# Mutating an antibody Fv against a Microbulbifer ABM domain-containing protein

The target was an ABM domain-containing protein from Microbulbifer: MIYVLIEREIAPDMQSNYEQAARKLLNHAYRTVGFIEGQTYTAKENPLRRFTLSKWQSDLHWEHWYTSEERRGQMALLKPMLKEDERITILEAASE

The starting Fv, with heavy and light chains each numbered sequentially, was: VH: EVQLVESGGGLVQPGKSLKLSCEASGFTFSENWMHWVRQAPGRGLESVAYINHDSSRIKYADAVKGRFTVSRDNAKNLLFLQMNILKSEDTAMYYCAREYGGLDYWGQGTMVTVSS VL: DIQMTQSPSSLPASLGDRVTINCQASQDIFGLLNWYQQKPGKAPKLLIYYADELKDGVPSRFSGSGSGRDSSFTISSLESEDIGSYYCQQIDFKSVTFGPGTKLEIK

All structures here, and every gain, loss or lack of change, were computed rather than measured.

## Heavy E31N + L103F, light G31D + E53Q

Heavy E31 rested against target V33, and heavy L103 had no lasting contact. Light G31 grazed target Q20, while light E53 formed a salt bridge with target K24. The candidate was expected to be a much weaker binder than the starting reference. It could not be placed reliably, though losing the salt bridge may have contributed.

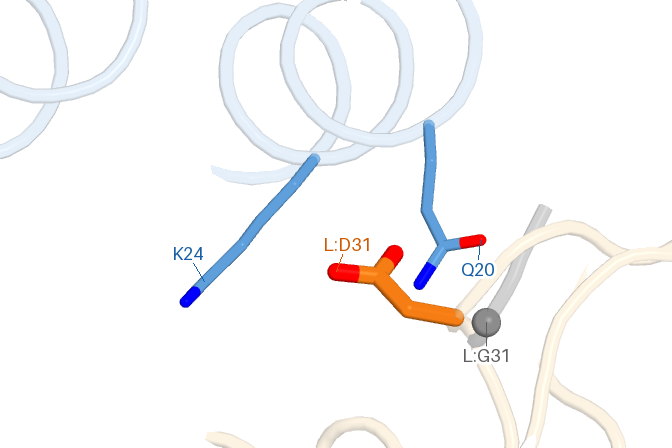
Light G31D overlaid on the reference pose near target Q20 and K24, with the old side chain gray, the new one orange and target residues blue. Dashes in these pictures mark polar contacts in a single prediction; the discussion ignores those that don't recur across predictions.

## Light L32K + Y50Q

Light L32 lay against target K24 and N27, and light Y50 against target K24 and H28. The modelled interaction got far weaker, leaving no dependable pose. A new lysine beside target K24 could plausibly have been repelled.

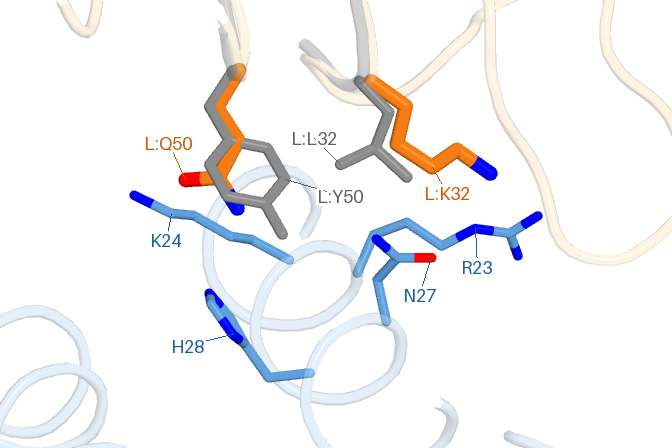
Light L32K + Y50Q overlaid on the reference pose, with target R23, K24, N27 and H28.

## Heavy R57K, light F30H

Heavy R57 touched target Y30 and hydrogen-bonded to the target's I36 backbone. Light F30 covered target E19, Q20 and R23. The pair was computed to be unfavorable. The lysine kept both contacts and light Y50 gained a hydrogen bond to target N27, but the histidine reached only target R23. Reduced coverage of the helix seemed the likelier cost.

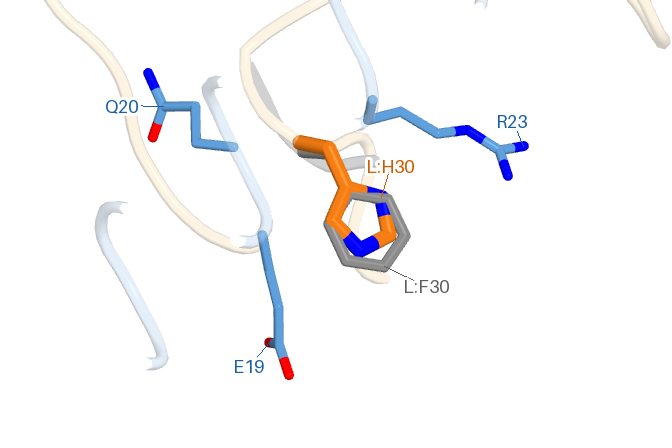
Light F30H with target E19, Q20 and R23.

## Light E53K + I91F

Light E53 paired with target K24, and light I91 only brushed target R31. These mutations were predicted to be damaging. The phenylalanine and heavy E99 now packed against target R31, but the bridge to target K24 disappeared and heavy W33 left target Y30. Reversing the charge probably outweighed the added packing.

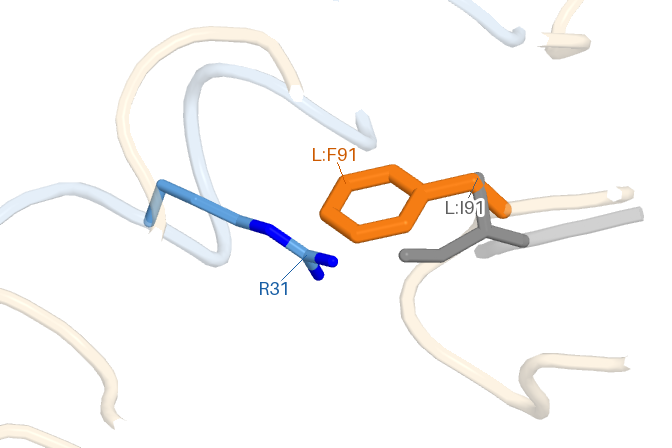
Light I91F with target R31.

## Heavy D54G, light F30Y + Y50R + F93V

Heavy D54 skimmed target Q57, while light F30 and Y50 lay along the target helix. Light F93 contacted target R23, L26, N27 and Y30, its backbone hydrogen-bonding to that asparagine. The combination was computed to be strongly unfavorable. With no trustworthy pose, I could only suspect the short valine, or the arginine near target K24.

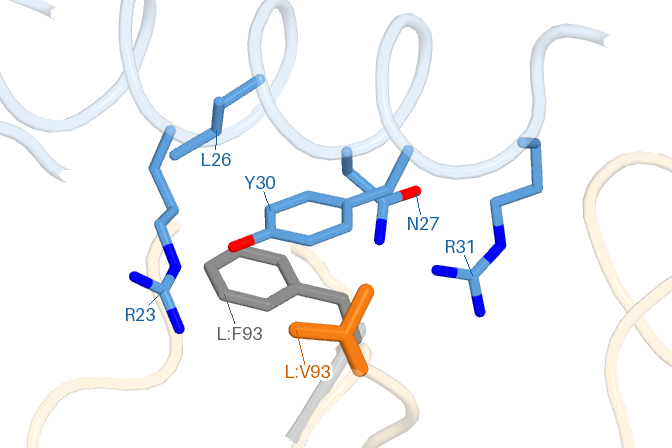
Light F93V with target R23, L26, N27, Y30 and R31.

## Heavy W33V, light G31M + L32N + F93Y

Heavy W33 leaned on target Y30 and R31. Light G31 sat near target Q20, light L32 met target K24 and N27, and light F93 spanned the helix from target R23 to Y30. A far weaker binder was expected, and its placement was uncertain. Removing the broad indole or adding a hydroxyl at light 93 might have disturbed packing around target Y30.

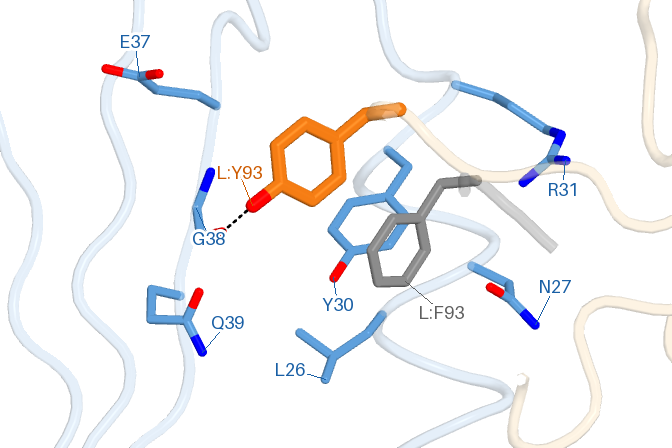
Light F93Y with target residues including L26, N27, Y30 and R31.

## Heavy E99A

Heavy E99, in CDR-H3, formed a salt bridge with target R31. Shortening it was predicted to be damaging. Alanine made no persistent contact, while target N27 exchanged light L32 for packing with light Y50 and a hydrogen bond with light D92. This single mutation suggested that pairing the target's arginine with a carboxylate mattered.

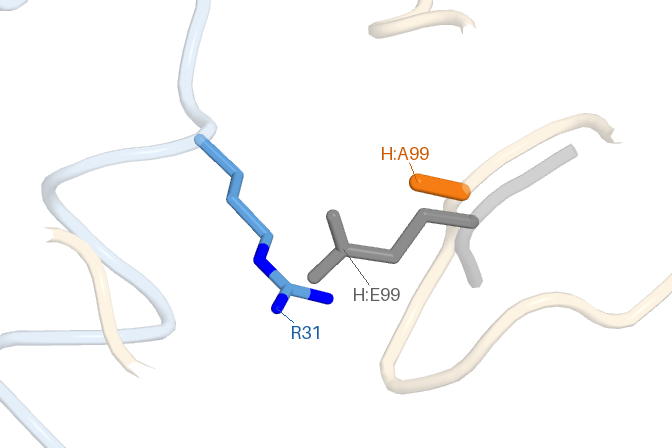
Heavy E99A with target R31.

## Heavy E99Q, light F30Y + F93D + K94Q

Heavy E99 paired with target R31, light F30 and F93 both touched target R23, and light K94 held a like charge near that same residue. The modelled interaction became much weaker, and no clear pose emerged. Any relief of repulsion was perhaps overwhelmed by losing a salt bridge and putting aspartate against target L26 and Y30.

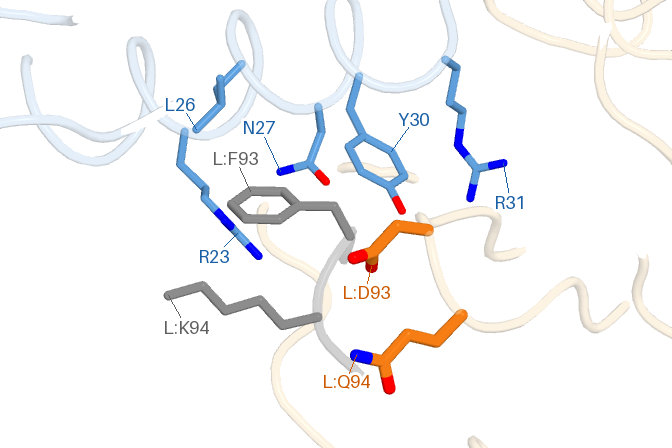
Light F93D + K94Q with target R23, L26, N27, Y30 and R31.

## Heavy H53W + R57W, light G31N + Y50Q

Heavy H53 touched target R31 and V33 and hydrogen-bonded to the former's backbone, as heavy R57 did with target I36. Light G31 bordered target Q20, and light Y50 met target K24 and H28. The set was predicted to be severely damaging. The pose was unresolved, but two tryptophans may have been too bulky to preserve those backbone bonds.

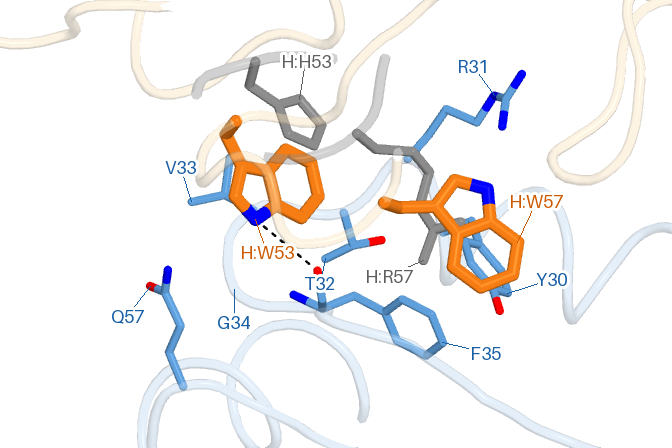
Heavy H53W + R57W with target Y30 through F35 and Q57.

## Heavy E31N + G102L, light E53K + D92N

Heavy E31 touched target V33, and heavy G102 had no regular partner. Light E53 and D92 formed salt bridges with target K24 and R23, respectively. This candidate was computed to be highly unfavorable and lacked a credible pose. Removing two acids facing a basic helix was a reasonable explanation.

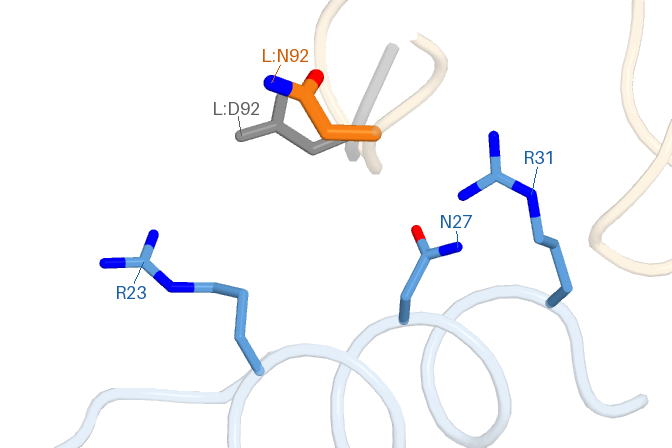
Light D92N with target R23, N27 and R31.

## Heavy R57K, light F93L

Heavy R57 engaged target Y30 and I36, while light F93 sat on target R23, L26, N27 and Y30. The candidate was expected to be a stronger binder and became the reference. Both new residues kept those contacts. The lysine added a hydrogen bond to the target's F35 backbone, and the leucine's backbone added one to target R31. Light F30 gained a backbone bond to target Q20, and light K94 no longer sat close to target R23. Leucine may have let CDR-L3 settle better, although neither mutation was tested alone.

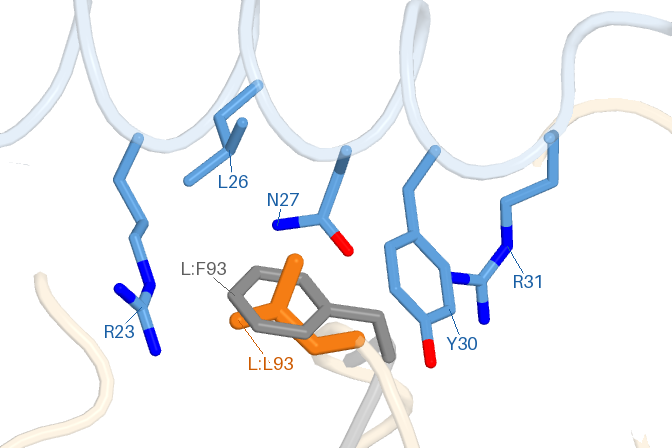
Light F93L with target R23, L26, N27, Y30 and R31.

## Light K94L

In the new reference, light K94 lay against target Y30. With leucine there, the modelled interaction got stronger, and the mutation was carried forward. Leucine kept the contact, although heavy W33 and K57 left target Y30 and heavy K57 lost its bond to target F35. An uncharged, nonpolar side chain probably suited this aromatic spot on a basic helix.

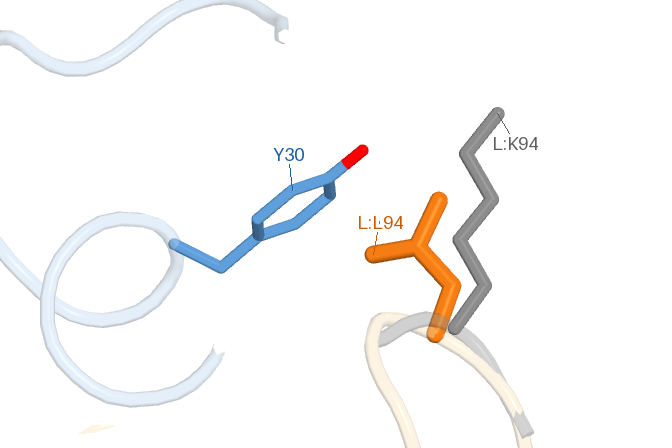
Light K94L with target Y30.

## Heavy E31N + K57R, light L93M + L94S

Heavy E31 now scarcely reached target V33, and heavy K57 bonded to target I36. Both light leucines touched target Y30, with light L93 also engaging target R23, L26, N27 and R31. The changes were predicted to be very damaging. The arginine packed against and hydrogen-bonded to target Y30, but methionine contacted only target L26 and Y30, and serine had no stable partner. Eroded CDR-L3 packing was the likely cause.

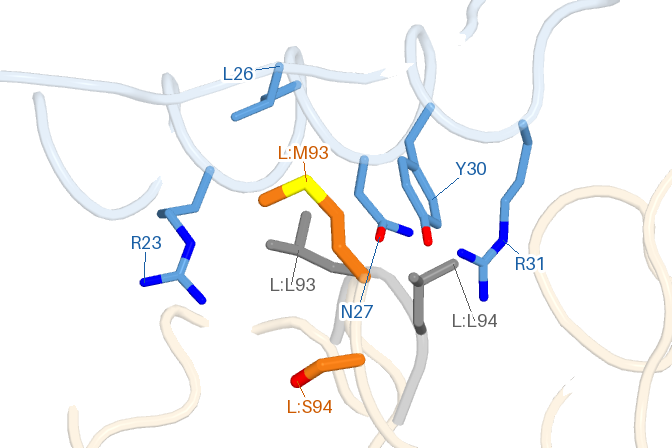
Light L93M + L94S with target R23, L26, N27, Y30 and R31.

## Heavy G101L + G102L

Neither CDR-H3 glycine touched the target consistently. The leucines were predicted to be tolerated, with no clear gain, so the reference stayed. Heavy L101 reached target N27, H28 and R31, and heavy Y100 engaged the latter two, while heavy L102 found no partner. Losses in the light chain, including light F30's bond to target Q20, may have offset these additions.

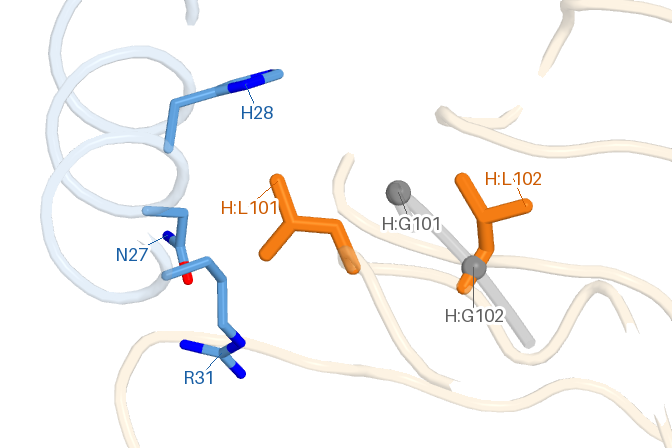
Heavy G101L + G102L with target N27, H28 and R31.

## Heavy G101L + L103V, light L32Q + Y50S

Heavy G101 and L103 had no lasting contacts. Light L32 touched target Q20, R23 and K24, and light Y50 touched target K24, N27 and H28. Together the mutations were computed to be favorable, and all were kept. Heavy L101 again covered target N27, H28 and R31, and heavy Y100 hydrogen-bonded to target H28. Heavy V103 stayed off the interface, while light Q32 and S50 touched only target K24. The smaller serine perhaps made room for CDR-H3, but no mutation could be credited individually.

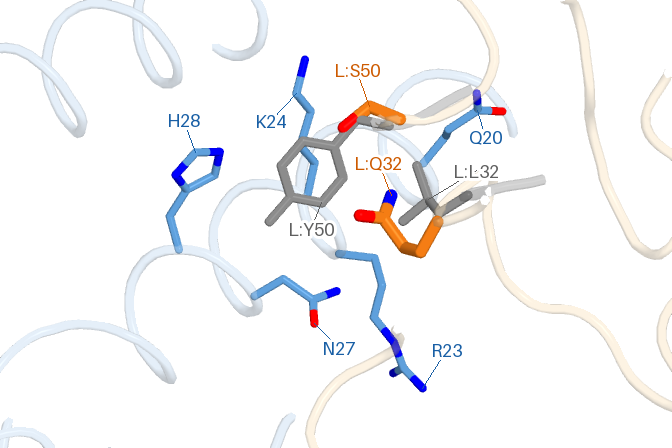
Light L32Q + Y50S with target Q20, R23, K24, N27 and H28.

## Heavy R57K + G101L + L103V, light L32Q + Y50S + F93L + K94L

The best design carried these mutations, had a confidently modelled interface, and was expected to be a much stronger binder than the start: VH: EVQLVESGGGLVQPGKSLKLSCEASGFTFSENWMHWVRQAPGRGLESVAYINHDSSKIKYADAVKGRFTVSRDNAKNLLFLQMNILKSEDTAMYYCAREYLGVDYWGQGTMVTVSS VL: DIQMTQSPSSLPASLGDRVTINCQASQDIFGQLNWYQQKPGKAPKLLIYSADELKDGVPSRFSGSGSGRDSSFTISSLESEDIGSYYCQQIDLLSVTFGPGTKLEIK

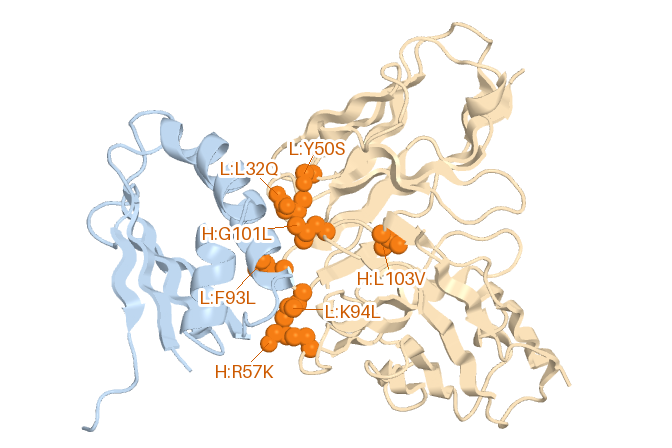
The final complex, with the target pale blue, the binder pale orange and the mutated side chains as orange spheres.

The predictions favored acids facing the target's basic helix: heavy E99 at target R31, light D92 at target R23 and light E53 at target K24, though only the first was tested alone. They also favored leucines at light 93 and 94, against target L26 and Y30. Light F30 covered the helix near target E19 and R23, heavy W33 and H53 met target R31 and V33, and heavy K57 donated a hydrogen bond to the target's I36 backbone. Heavy Y100 and L101 added packing around target H28, although the modelled gain came only alongside heavy V103 and polar residues at light 32 and 50.

The predictions argued against removing those acids and, less certainly because the mutations came in groups, against positive charge near target K24, short or polar side chains at light 93, and tryptophans at heavy 53 and 57.